A tyrosine on a loop of the target, the Peptidase M15A C-terminal domain-containing protein, lay against two helices of the starting design, an 83-residue minibinder. All structures and binding outcomes described here were computed, and none came from an assay.

Target sequence: MQLTENFNKSEFECKDGSVMPYSVLQNVKELAKNLQVLRDYLGVPITLTNGYRSPHYNDVVLPSRGYKTSKNSQHKKGKAGDIKAQGKSPLQVKSAIEHLIATGKMKQGGVGIYKTFIHYDIRGYRARWDYR

Starting binder sequence: MSSSSRAANLTAADRARLRRVRRRQLRRLRRAARRHGRSGLIREIEDEYHDFVAAAGDGGDQTVDEVVEAQRSAAAAILRSLQ

Backbone model:
């Protein structure tokens, strides 16, 4: 299912194959529109390394393997993507997102910068963190 | 001496601590990958490490100690999967 010019639903699917509930799919559609704005601005392909994480996958499966996870993760709602942009550093991607939010072209949300990627979500209020 | 700073308000010392822990865990993982004949998977192993540390912190409300625990837990889980 094509969501925008450059983003397909399959790129946001939970890694455990869980079906997206209707409410999650609506959030993923909104997220994809925002990522399309970013993709058009940067002029390069954007890859998602993580999209939707089902509550079971996030709260049961991953912890049972010894991983720590956030109970409040926006990935559980289909509102978050972990992204890389071809040929751009995480800092360059963060700067683009901040500019697009400040000019009203992307929805305000969470932006987390990591060593190799950026977390972006559409929670509707500002949240920022740095785990480089 | 404070070890409970929130990740959104990291001090220079907190950032240095997180970097030291990350370097140590990645070194452990690379060495284990080589030991088990998995050197060709080192990039994927490091990406998995970063993904699961991120999963702990993507709410944006963890303390530095909680992030360090997530770093150690992610490495331990991946080490078990290499056995």

That tyrosine, Tyr67, and its neighbor Lys68 met the binder's second and third helices. The second helix also reached the target's Tyr114 and Phe117, and in the following loop, binder Asp58 formed a salt bridge with target Arg53. Each round mutated the best design so far, called the parent sequence, and was compared with it.

Round 1 tested Arg24Glu, and by the model's reckoning the variant bound about as well as the parent sequence. Neither residue made steady contact with the target from this spot in the first helix, which probably explains why reversing the charge mattered so little. The mutation was not kept.

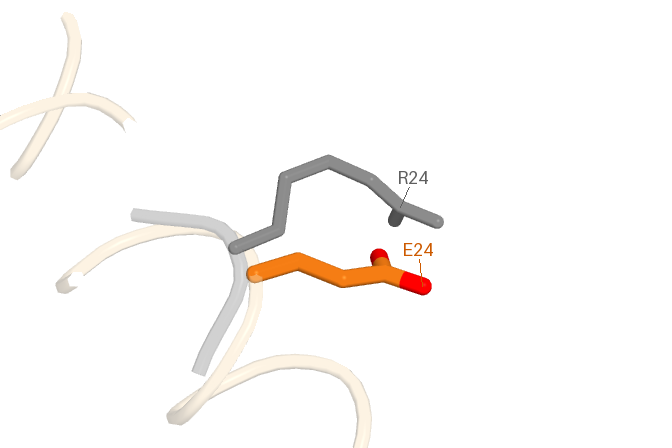
Arg24Glu, with no target residue near enough to draw; close-ups show old side chains in gray, new ones in orange and target residues in blue. Dashes in these pictures mark polar contacts in a single prediction; a bond that most other predictions lack is treated as absent in the text.

Round 2 tried Arg22Lys+Ala54Val: a probable large impairment. Binder Arg22 had hydrogen-bonded to the backbone of target Arg132, while Ala54 had rested against the target's Tyr114 and Phe117. The variant could not be placed reliably on the target. Lysine's shorter reach or valine's branching might have been responsible, and both were dropped.

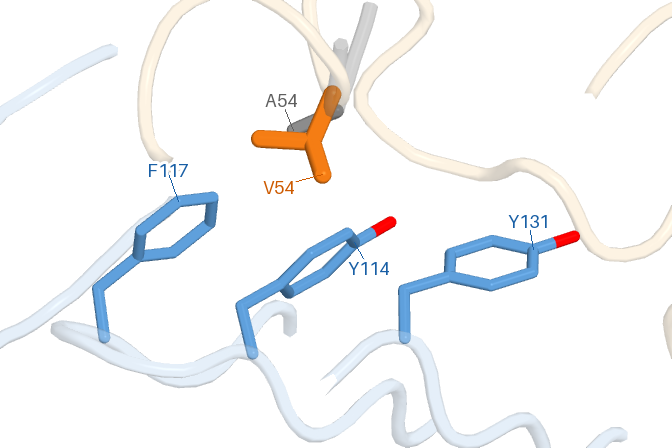
Ala54Val with target Tyr114, Phe117 and Tyr131.

In round 3, Ala7Lys+Glu48Thr was expected to leave affinity roughly intact. Binder position 7 lost its packing against target Tyr131, and the shorter Thr48 only grazed target Tyr67, to which the glutamate had hydrogen-bonded. Neither contact appeared essential, and the parent sequence stayed as it was.

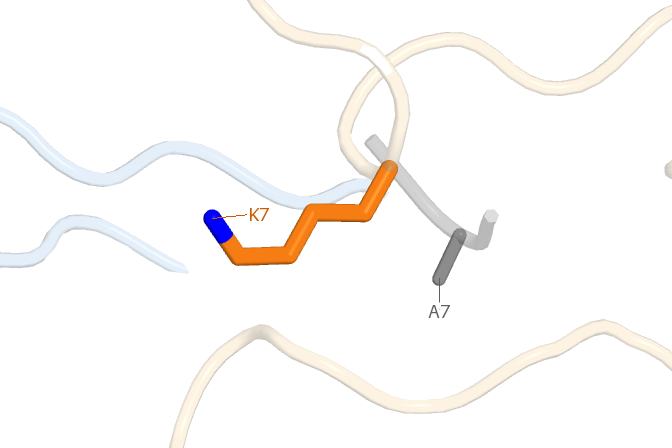
Ala7Lys, with the old binder laid onto the new pose and no target residue near enough to draw.

Round 4 introduced His50Val+Gly57Val, which the model rated a far stronger binder. In the second helix, His50 had leaned on target Lys115, whereas Val50 packed against Tyr114 and Phe117. Gly57 had only brushed the target, but Val57 lay against its Tyr114 and Tyr131. Covering these aromatic rings with compact nonpolar side chains plausibly outweighed the contacts lost elsewhere, including binder Asp51's salt bridge to target Lys15. Neither valine could be credited alone, and both entered the parent sequence.

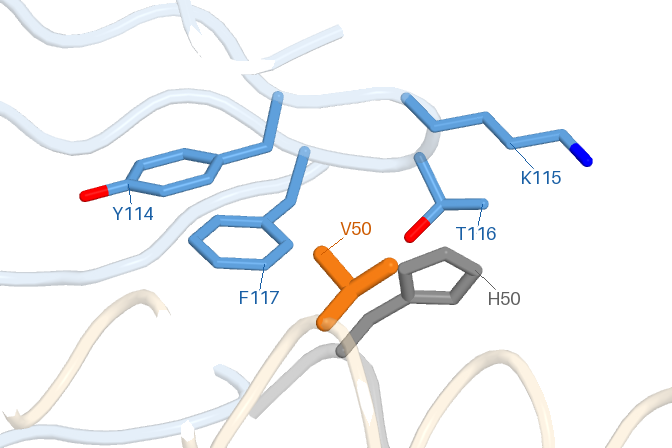
His50Val with target Tyr114, Lys115, Thr116 and Phe117.

Round 5 brought Ala55Val+Ala70Val: a probable impairment. Val55 kept its backbone hydrogen bond to target Ser70 and added packing against Arg53, Tyr67 and Thr69. However, binder position 70 lost its hold on target Lys68, Phe52 left target Leu62, and Ala74 left target Tyr67. The extra bulk may have shifted the helices, and the pair was discarded.

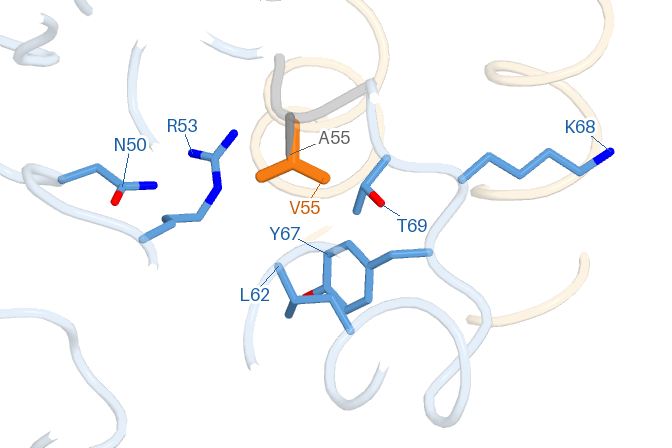
Ala55Val with target Asn50, Arg53, Leu62, Tyr67, Lys68 and Thr69.

In round 6, Ala56Tyr+Ser73Thr was expected to lower affinity sharply. Both binder positions still packed against target Lys68, and Tyr56 also reached Thr69, but binder Gly59 lost a backbone hydrogen bond to target Ser70. The new side chains may have disturbed a close fit around the lysine. Neither was retained.

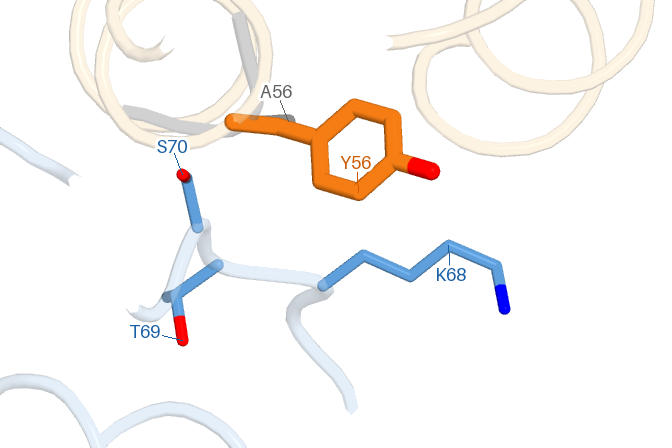
Ala56Tyr with target Lys68, Thr69 and Ser70.

Round 7 tested Gly60Leu, a weaker binder than the parent sequence according to the model. The leucine packed against target Trp129, which the glycine had scarcely reached. In the same binder loop, though, Asp58 lost its packing on target His75 and Gly59 lost its backbone hydrogen bond to target Arg123. The loop may have needed glycine's backbone freedom more than a new hydrophobic contact, and the glycine stayed.

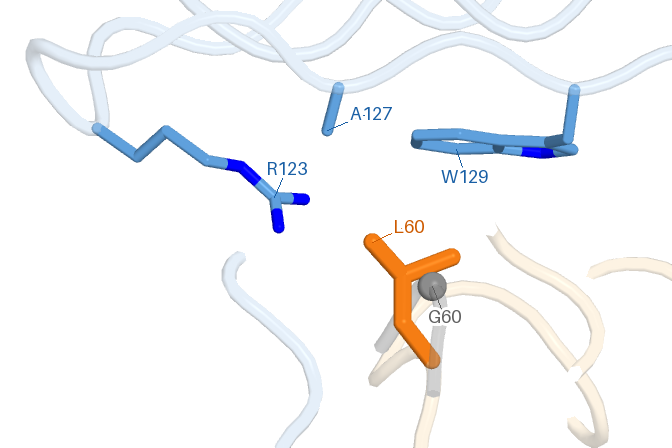
Gly60Leu with target Arg123, Ala127 and Trp129.

Round 8 combined Ala54Val+Val57Tyr: a probable large impairment. Both binder positions had packed against target Tyr114, with Val57 also touching Tyr131, and the variant yielded no dependable binding pose. Crowding at these rings was a plausible cause. Ala54Val had now appeared in both variants that lost their pose, but never alone, so the blame remained uncertain. The pair was dropped.

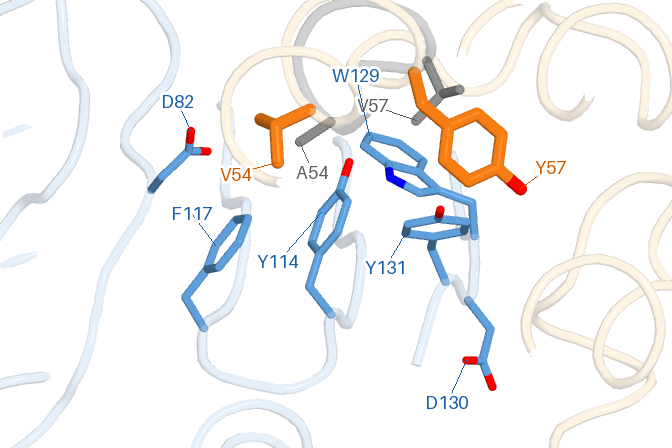
Ala54Val+Val57Tyr with target Asp82, Tyr114, Phe117, Trp129, Asp130 and Tyr131.

In round 9, Arg15Glu was expected to lower affinity. From the binder's first helix, Arg15 had just reached target Asp130, whereas the glutamate made no steady contact. More distant contacts with target Leu62 and Tyr67 also disappeared. Turning a weak electrostatic attraction into repulsion may have nudged the binder aside, and the arginine was retained.

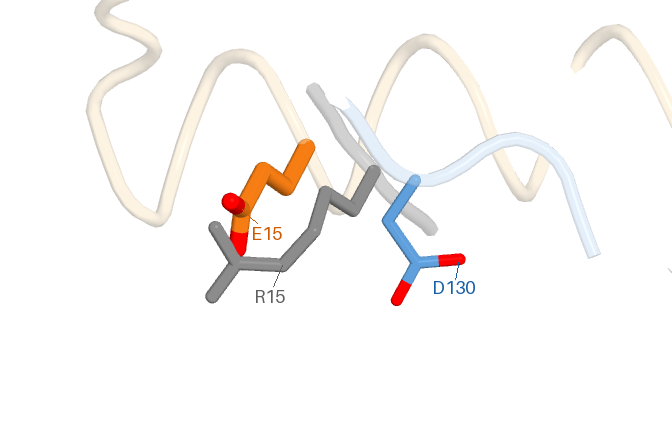
Arg15Glu with target Asp130.

Round 10 tried Asn9Asp+Ala70Met, which the model judged a much weaker binder. Binder position 9 had no steady target contact before or after. Met70 packed against target Lys68 as the alanine had, but nearby Ala74 came off target Tyr67, just as in the variant containing Ala70Val. This hinted that the third helix sat best with a small residue at position 70, although neither round isolated it. Both mutations were rejected.

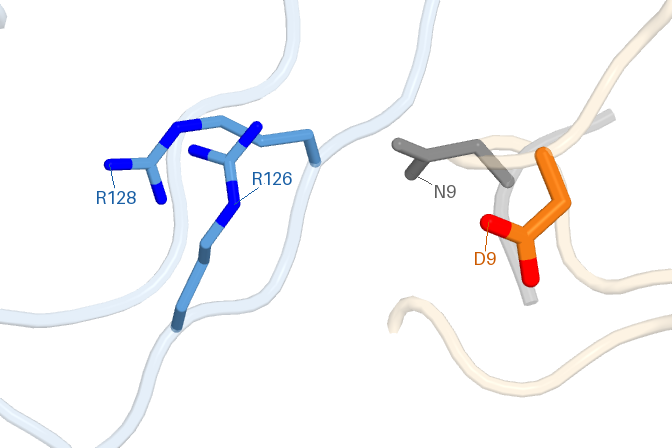
Asn9Asp with target Arg126 and Arg128.

Round 11 paired Ala8Asp+Leu41Arg: a probable improvement. Both lay in binder loops that had made no steady target contact at these positions. Asp8 now just reached target Arg128, Arg41 remained out of contact, and binder Glu48 lost its hydrogen bond to target Tyr67. Attraction between Asp8 and Arg128 may have helped, but the contacts did not really explain the gain. Both mutations joined the parent sequence.

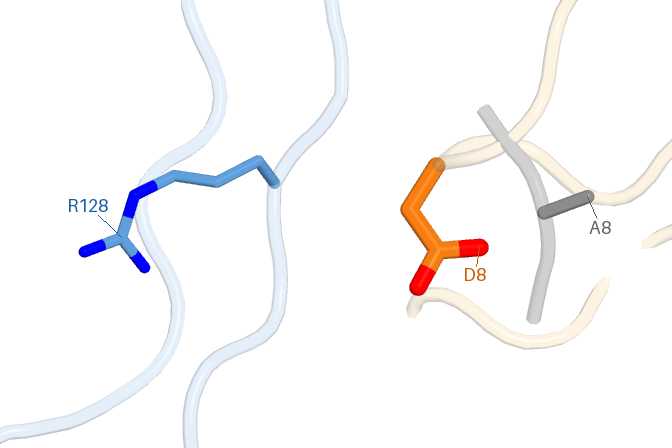
Ala8Asp with target Arg128, the old binder laid onto the new pose.

In round 12, Gly60Phe+Ser73Trp was expected to lower affinity severely. Binder Gly60 had skimmed target Trp129, and binder Ser73 had packed against target Lys68. With large rings at both positions, the model found no convincing arrangement of the complex. This fitted the earlier suggestions that both places favored small residues, and the pair was discarded.

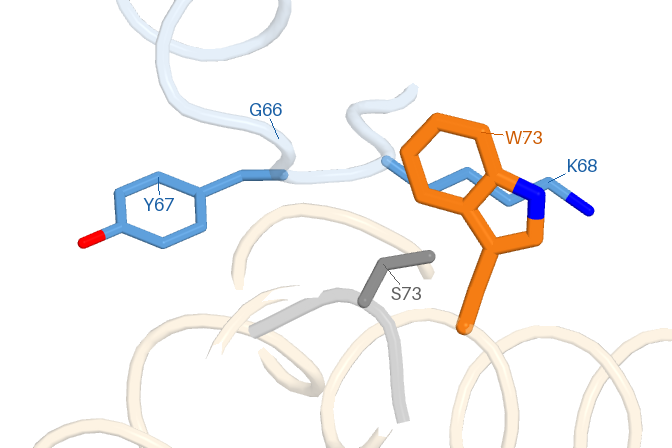
Ser73Trp with target Gly66, Tyr67 and Lys68.

Round 13 tested Asp58Asn, a far weaker binder by the model's estimate. The asparagine kept the hydrogen bond to target Ser73, the packing on His75 and the backbone hydrogen bond to Arg123, but lost the salt bridge to Arg53. Because these two side chains are nearly the same shape, the comparison pointed strongly to the negative charge as the feature that mattered. The aspartate stayed.

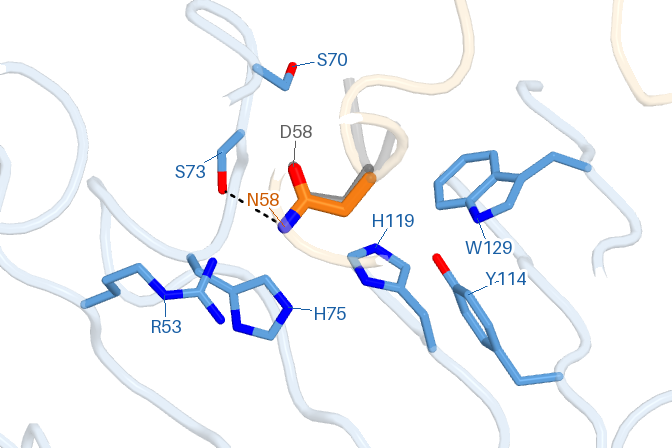
Asp58Asn with target Arg53, Ser70, Ser73, His75, Tyr114, His119 and Trp129.

Round 14 brought Ala56Leu+Val67Met: a probable large impairment. Binder Ala56 had rested on target Lys68 and binder Val67 on target Tyr131, but the variant had no reliable pose in which to trace new contacts. Either longer side chain might have obstructed the fit, and neither was carried forward.

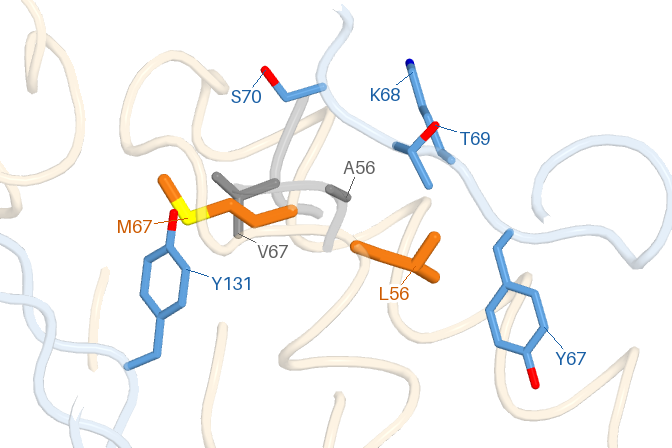
Ala56Leu+Val67Met with target Tyr67, Lys68, Thr69, Ser70 and Tyr131.

In round 15, Phe52His was expected to raise affinity. From the second helix, the phenylalanine had packed against the target's Leu62 and Tyr67, while the histidine kept only Tyr67. A smaller, more polar ring may have suited this spot better, although the contacts alone did not account for the gain. His52 entered the parent sequence.

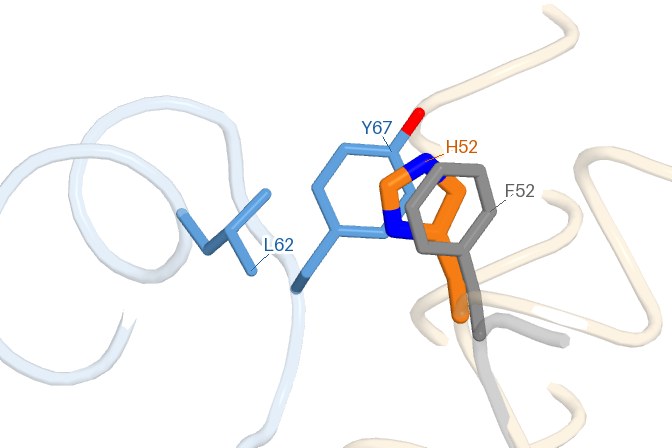
Phe52His with target Leu62 and Tyr67.

Round 16 tried Ala56Ser, which the model rated a much weaker binder. The serine still packed against target Lys68, and contacts even appeared elsewhere, so the interface offered no clear explanation. Since tyrosine and leucine here had also belonged to much poorer variants, the position seemed to need a side chain both small and nonpolar, perhaps helped by alanine's preference for helices. The alanine was kept.

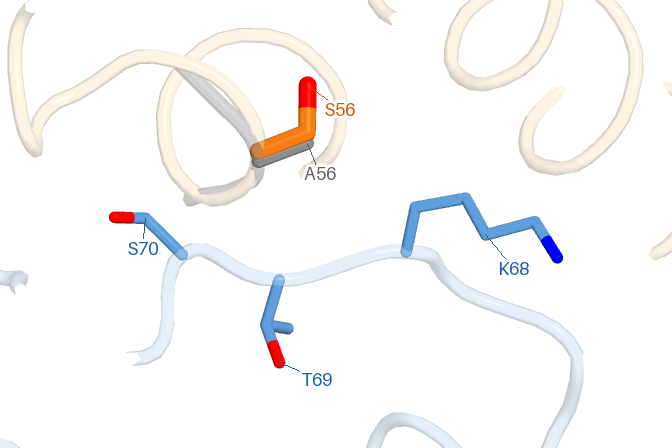
Ala56Ser with target Lys68, Thr69 and Ser70.

The best design overall came from round 15 and carried Ala8Asp+Leu41Arg+His50Val+Phe52His+Gly57Val. It was predicted to bind far better than the starting design, with a confidently modelled interface.

Final binder sequence: MSSSSRADNLTAADRARLRRVRRRQLRRLRRAARRHGRSGRIREIEDEYVDHVAAAVDGGDQTVDEVVEAQRSAAAAILRSLQ

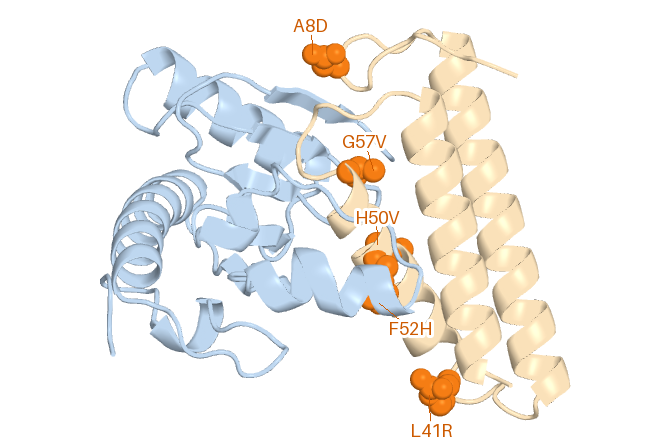
The whole final complex, with the target in pale blue, the binder in pale orange and side chains that differ from the start as orange spheres.

For this target, the predictions favored a negative charge at binder position 58, facing target Arg53, followed by a glycine-rich loop whose backbone could bond to target Ser70 and Arg123. They favored compact nonpolar residues over the target's Tyr114 and Tyr131, supplied by Ala54, Val57 and Val67. Valine at position 50 arrived together with Val57, but only Val57 still packed on the target in the final model.

Around the target's Tyr67 and Lys68, the predictions favored histidine over phenylalanine at binder position 52, alanine at 56 and, less certainly, small residues at 55, 70 and 73. In the first helix, they preferred arginine to glutamate at position 15, near target Asp130. The clearest changes to avoid were neutralizing Asp58, placing serine at 56 and adding bulk at 60. Larger residues at 54 and around target Lys68 also looked unfavorable, though they were only tested in pairs, and new packing contacts often came with weaker predicted binding.